# Designing an antibody Fv against a HicB family protein

The target, a HicB family protein from *Lichenibacterium minor*: MKPYIGIVHHDAGSAYGVTFPDASGCFSASDTIDDVFVTAEEALGLWLETAAAEMSAIPQPRDLSVLRCDAHWVESFADAAFVIAVPSPARAFHVAA

The starting Fv, numbered sequentially along each chain: VH: QVQLVQSGAEVKKPGSSVKVSCKASGGTLSNYMISWVRQAPGQGLEWMGWIFRKFRSKNYAQKFQGRVIITADESSNTAYMELNSLKSEDTAVYYCAKRRLPYVTGRVYLGAGPLDIWGQGTMVTVSS VL: DIVLTQTPLSLPVSLGDQASISCRSSQSVQLIGGNRPLHWYLQKPGQSPKLLIYKTSNRASGVPDRFSGSGSGTDFTLKISRVEAEDLGVYFCSQTNVGLPLTFGAGTKLELK

The two are predicted to dock like this:
């Protein structure tokens, strides 16, 4: 199962913010870099759980190389502190049937 | 006490562009998920898109994809909505509105809250 | 997109009447933290919409207790126990499901008979 790409931004004196190009409306914030991945995983898990029952198709995660060429996300990537790949929690994907 | 104040009414010709401003006071605009909604005369409300500058994230309604550009300027505490290639059916009042804080568990945000603060609206008239 | 169907589109009343407005969604409105993100707005003539009820049943600040919201799944209702002159205008329902476009009902005009 492909991970979702998270774009991480960190303005000086602020938290680390994560947005997911393929999970619209899903965000996480962490005070420290050590917590970025865990908090992003929690946010993605909640987004998948809430979206799964309501959507005819959950948006599939695109590869980083595809997303970097997406004009919609070019500015966000240019401002990024770093990029993460966040695996989907197993429980959210087993709800479909 | 957050307030959103929009730029004044505009009259435009078909094929031109309009850029409506939305200045926040009583808070920092980049911390808000700002939506743009329009209302044609005598009609309902139509969502156009949102920007969440803090997360460098924005989303456009499919209908407006390719014609709308939503931006935010942190130094002036102002959001902007630009609509290109105007047609007569784009005649409407354009609103900016702040999302009430997304659902939050301290560190997790979902964009699922209501629009709790609205600007006063900007009438854009597109005519020959 | 989630389509919200409001009924009635026009609701003529006398002051002091009870009023009831229905909003039916084409898909389930998500259950998020025990609440469904279905909201109600009132737009008075010449004004911006104002938030009235959020997350199905919560009154926004300053909204009188004669307004109440209820519902679950796809069927939602706004009730006004005793209509006052200041309640006249157009009522919109709206949903904010995560991952989907924000949509509005077509509106219900509450007007004097």

All structures and binding outcomes here came from prediction, with no experimental measurement.

## Design 1: light L100Q

Light L100Q ranked higher than the starting design and was carried forward. The leucine, in CDR-L3, had no consistent contact with the target, and the glutamine only grazed target M55. A polar side chain may have suited this peripheral position, but so faint a contact did not explain the gain.

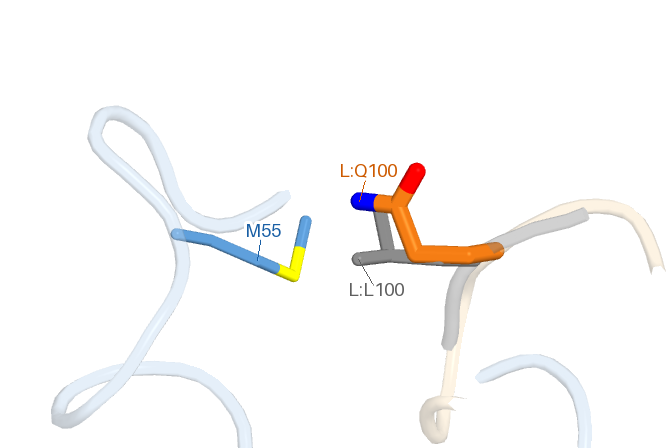
Light L100Q near target M55, with the old side chain in gray, the new one in orange and target residues in blue. Throughout, dashed lines are the polar contacts of just the one model drawn; a bond that most other predictions lack is treated as absent in the text.

## Design 2: heavy F52L, heavy Y109K and light V98Y

With heavy F52L, heavy Y109K and light V98Y, predicted affinity decreased sharply, and the set was discarded. In CDR-H2, heavy L52 still lay against target F27. In CDR-H3, heavy Y109 had packed on F27 and shared a backbone hydrogen bond with it, whereas the lysine formed a salt bridge with target E42 instead. Light Y98 added target G25 to the valine's contacts with W47 and T50.

The binder shifted, and heavy S57 lost its hydrogen bond to target T19. The new salt bridge may have been poor compensation for the backbone pairing, though no replacement could be blamed individually.

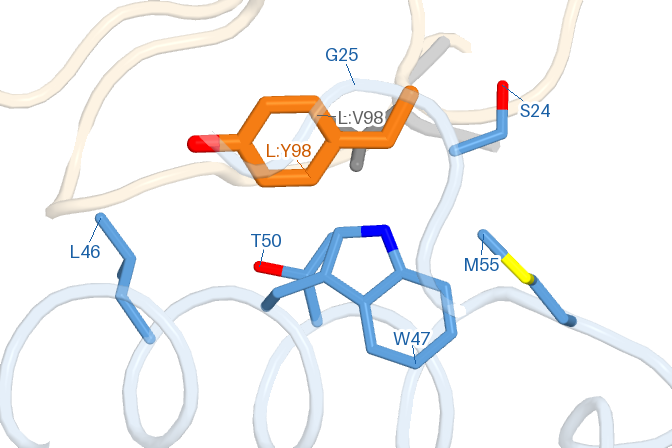
Light V98Y with target G25, W47 and T50.

## Design 3: heavy Y109L and G111I

Heavy Y109L with G111I underperformed the best design so far in silico and was dropped. Both CDR-H3 positions kept their backbone hydrogen bonds, to target F27 and G25 respectively, and both new side chains packed on F27. However, light I32 lost contact with target T50, and light V98 with target W47. Branched bulk in place of glycine may have disturbed the neighboring light-chain loops.

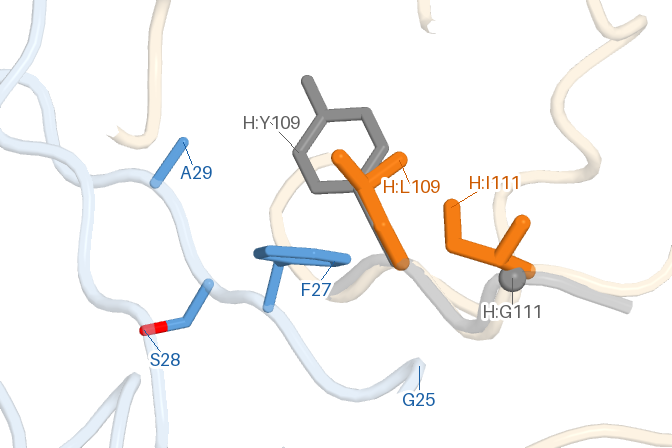
Heavy Y109L and G111I beside target G25, F27, S28 and A29.

## Design 4: heavy R107S and light P37F

The combination of heavy R107S and light P37F was predicted to bind better and became the best design so far. Heavy R107 had formed a salt bridge with target E42. Serine gave this up, but kept the backbone pairing with target A29 and the packing on T39, and added a side-chain hydrogen bond to the A29 backbone.

A short hydroxyl side chain plausibly suited this strand edge. Light position 37, in CDR-L1, had no steady target contact before or after, but an indirect contribution could not be excluded.

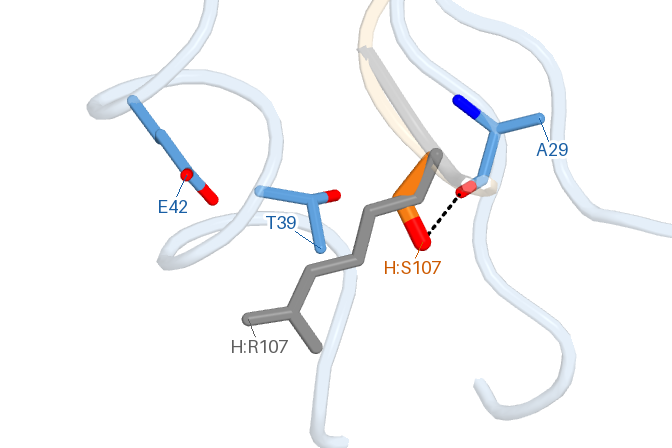
Heavy R107S with target A29, T39 and E42.

## Design 5: heavy F52Q, N59L and S107L

Heavy F52Q, N59L and S107L together ranked lower and were not kept. Glutamine 52 only brushed target F27, where phenylalanine had packed. Heavy position 59 remained marginal, near target S24 and H72. Leucine 107 retained the backbone pairing and packed on target A29 and S30, but lacked the serine's hydroxyl bond. Either the lost aromatic packing or the lost hydrogen bond could have mattered.

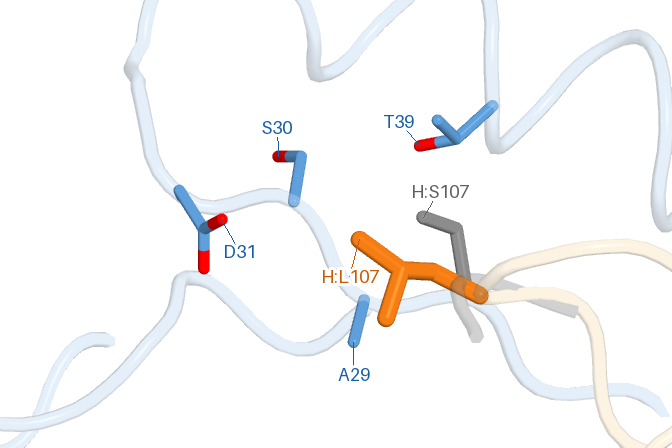
Heavy S107L near target A29, S30 and T39.

## Design 6: heavy R56N and Y109V

Predicted affinity fell steeply with heavy R56N and Y109V, so both were set aside. In CDR-H2, R56 had formed salt bridges with target D11 and D79. The shorter, neutral asparagine offered a hydrogen bond to D79 instead, and heavy R53 also lost its salt bridge to that aspartate. Valine 109 preserved the contacts with target F27, making lost charge pairing the likelier cause.

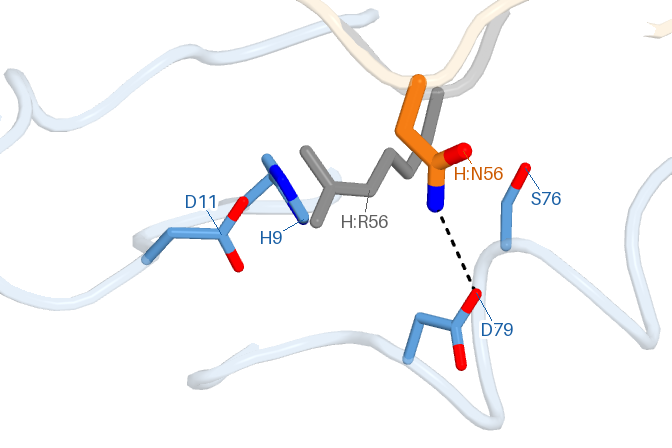
Heavy R56N with target H9, D11, S76 and D79.

## Design 7: heavy F55H

Heavy F55H was predicted to bind worse and was not retained. The CDR-H2 phenylalanine had lain across target G17, F27, S28 and A29. Histidine kept G17 and F27 and hydrogen-bonded to the target V18 backbone, but left S28 and A29, while heavy S57 lost its bond to target T19. This strand surface appeared to prefer the larger, nonpolar ring.

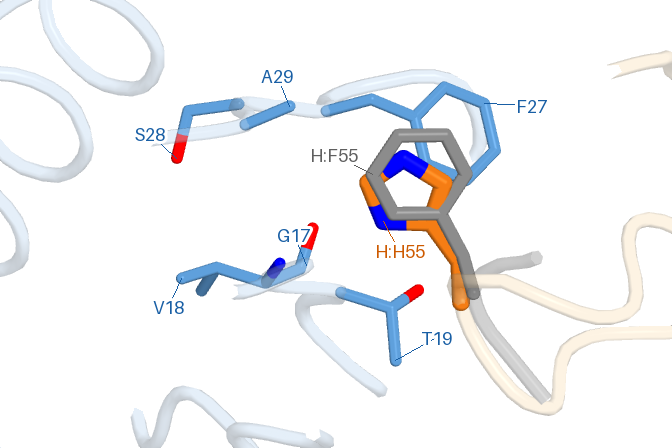
Heavy F55H against target G17, V18, F27, S28 and A29.

## Design 8: heavy F55L and V108I

Pairing heavy F55L with V108I gave a design that ranked far lower and was abandoned. Leucine 55 reached target G17 and F27 but no longer S28 or A29. Isoleucine 108 met the same helix residues as valine, target E42 and A43. The salt bridge from heavy R53 to target D79 also disappeared. Hydrophobicity without a flat ring may have been insufficient at 55, although the isoleucine could have shared responsibility.

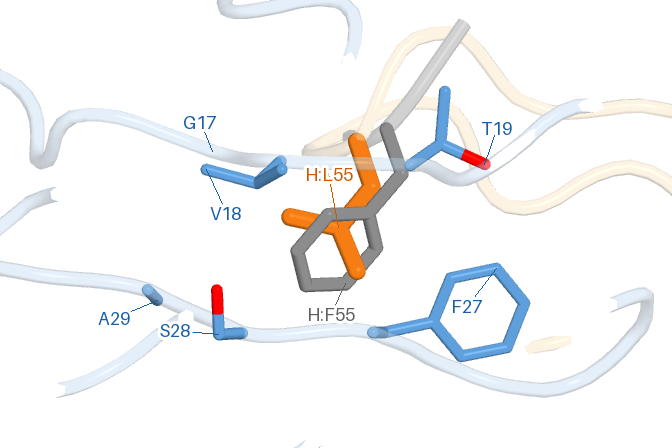
Heavy F55L against target G17, F27, S28 and A29.

## Design 9: heavy Y109L, light Q30V and light G99T

Heavy Y109L, light Q30V and light G99T jointly outperformed the best design so far in silico, and all were carried forward. The clearest structural change was in CDR-L3. Light G99 had barely reached target S24, whereas threonine packed on target W47 and A51 and hydrogen-bonded to E54 and S56. Its methyl and hydroxyl groups seemed well matched to this partly nonpolar, partly polar helix end.

Light V30 kept contact with target E54 and exchanged T50 for A53. Heavy L109 preserved the tyrosine's packing and backbone bond with target F27. Its presence here suggested that G111I had been the liability in design 3, although Y109L was never tested alone.

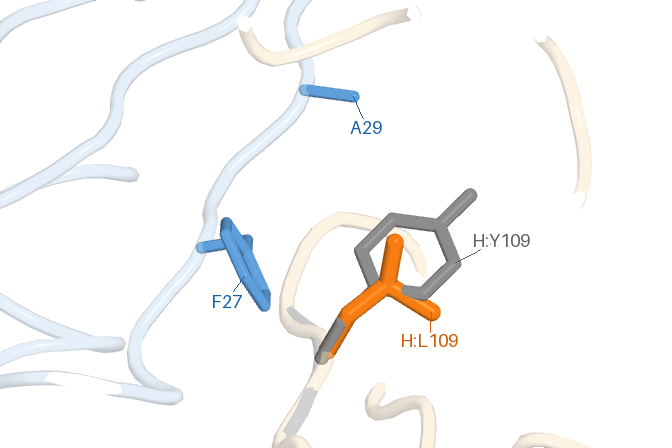
Heavy Y109L beside target F27 and A29.

## Design 10: heavy F55Y and light T99K

A large decrease in predicted affinity followed heavy F55Y and light T99K, and neither was kept. Tyrosine packed on target G17 and F27 as phenylalanine had, its hydroxyl gaining no hydrogen bond. Lysine retained contact with target W47 and the backbone bond to E54, but lost the threonine's packing on A51 and its side-chain bonds to E54 and S56. The contacts pointed more toward light position 99, without clearing the tyrosine.

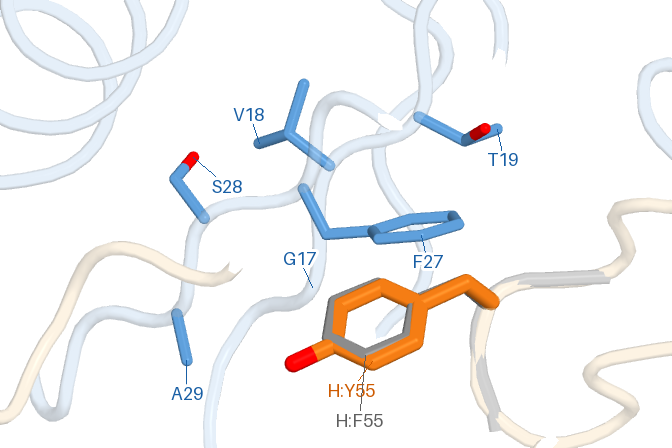
Heavy F55Y near target G17 and F27.

## Design 11: heavy Y103S, S107G and V108F

Heavy Y103S, S107G and V108F, all in CDR-H3, underperformed in silico and were discarded. Position 103 had no lasting target contact with either residue. Glycine 107 kept the backbone pairing with target A29 but lost the hydroxyl bond and the packing on T39. Phenylalanine 108 extended beyond target E42 and A43 to S28 and L46. That broader contact may have failed to offset a more flexible, less anchored loop.

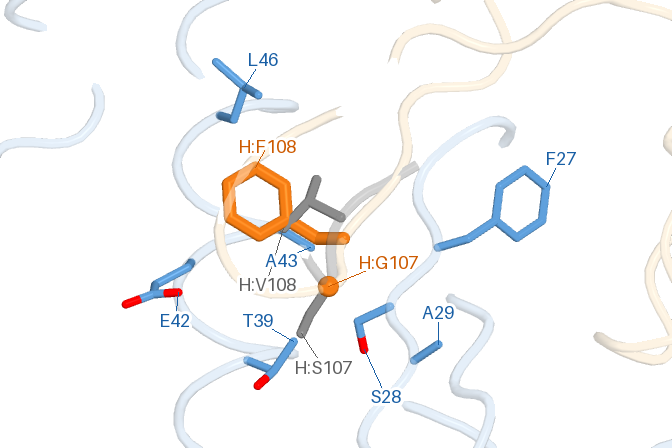
Heavy V108F and S107G with target S28, A29, T39, E42, A43 and L46.

## Design 12: heavy Y103F

Heavy Y103F left predicted affinity essentially unchanged, and the tyrosine was retained. Neither ring made steady contact with the target, so the hydroxyl appeared to contribute little.

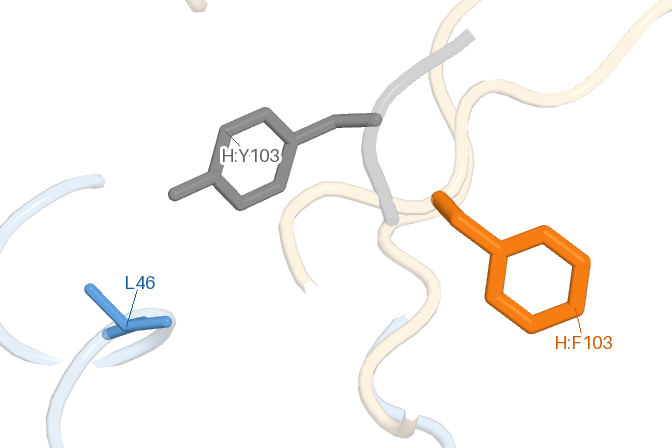
Heavy Y103F with target L46.

## Design 13: heavy R53H, heavy S57E and light T99D

Heavy R53H, heavy S57E and light T99D were predicted to bind much worse and were dropped. No reliable binding arrangement emerged, so new contacts could not be assigned. Previously, heavy R53 had paired with target D79, heavy S57 had hydrogen-bonded to target T19 beside F27 and W73, and light T99 had bonded to target E54. Removing positive charge and adding carboxylates plausibly conflicted with this acidic surface.

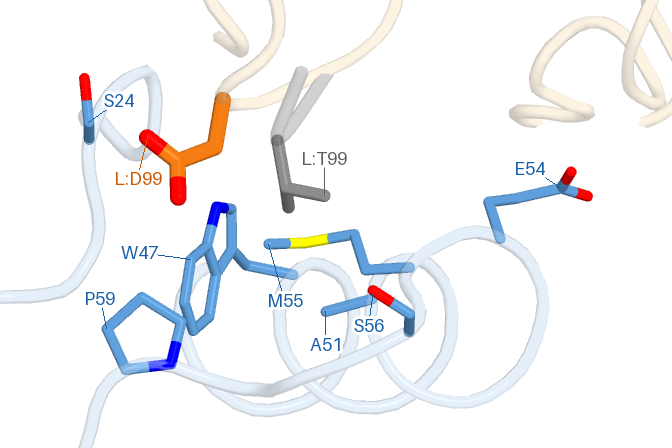
Light T99D with target W47, A51, E54 and S56.

## Design 14: heavy R56Y, heavy S57K and light T99I

The design carrying heavy R56Y, heavy S57K and light T99I ranked far lower and was set aside. Its placement on the target was too uncertain to interpret. Tyrosine lacked the charge that had paired with target D11 and D79, lysine replaced a compact hydrogen-bond partner for target T19, and isoleucine lacked the hydroxyl that had engaged target E54 and S56. Any of these could have contributed.

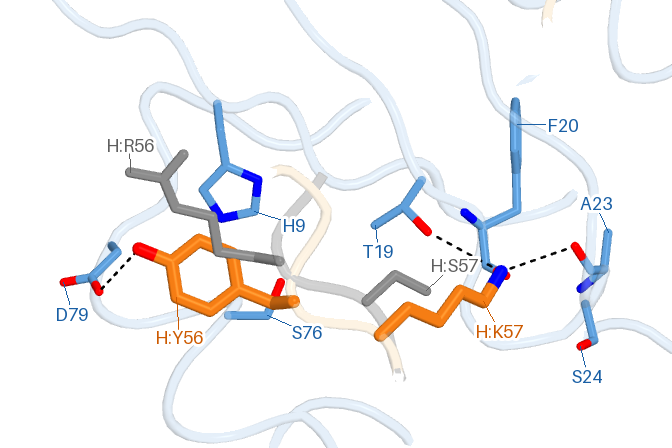
Heavy R56Y and S57K near target H9, T19, S76 and D79.

## Design 15: heavy W50L

Predicted affinity decreased with heavy W50L, and tryptophan stayed. Its large ring had packed on target F27, while leucine made no consistent target contact. Hydrogen bonds from heavy R56 to target S76 and heavy S57 to target T19 also vanished, suggesting that tryptophan helped position the rest of CDR-H2.

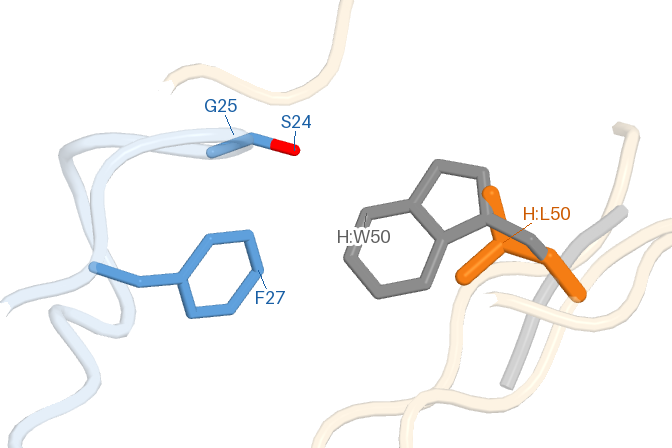
Heavy W50L near target S24, G25 and F27.

## The final design

Design 9 was the best overall and ranked far higher than the start, with a confidently predicted interface. It carried heavy R107S and Y109L, and light Q30V, P37F, G99T and L100Q.

Its sequence: VH: QVQLVQSGAEVKKPGSSVKVSCKASGGTLSNYMISWVRQAPGQGLEWMGWIFRKFRSKNYAQKFQGRVIITADESSNTAYMELNSLKSEDTAVYYCAKRRLPYVTGSVLLGAGPLDIWGQGTMVTVSS VL: DIVLTQTPLSLPVSLGDQASISCRSSQSVVLIGGNRFLHWYLQKPGQSPKLLIYKTSNRASGVPDRFSGSGSGTDFTLKISRVEAEDLGVYFCSQTNVTQPLTFGAGTKLELK

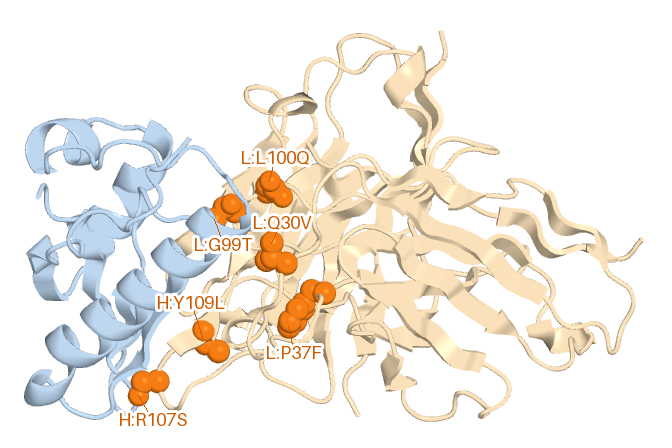
The final complex, with the target in pale blue, the binder in pale orange and side chains that differ from the start as orange spheres.

## What the predictions favored

The predictions favored nonpolar packing around target F27, with tryptophan at heavy 50, phenylalanine at heavy 52 and 55, and leucine accepted at heavy 109. Single replacements supported W50 and F55 most directly. Heavy 107, 109 and 111 paired through their backbones with target A29, F27 and G25, and the best design had serine at 107 and glycine at 111.

Other preferences were inferred from contacts and grouped replacements. Arginines at heavy 53 and 56 suited the acidic patch of target D11 and D79, and a small hydroxyl at heavy 57 suited target T19. Along the target helix, heavy V108, heavy L110 and light V30 supplied aliphatic packing, while light T99 combined packing on target W47 with hydrogen bonds to E54 and S56.

The predictions argued for avoiding smaller or more polar residues in the aromatic cluster, loss of the CDR-H2 arginines, added bulk at heavy 111, and charged residues in place of the hydroxyls at heavy 57 and light 99.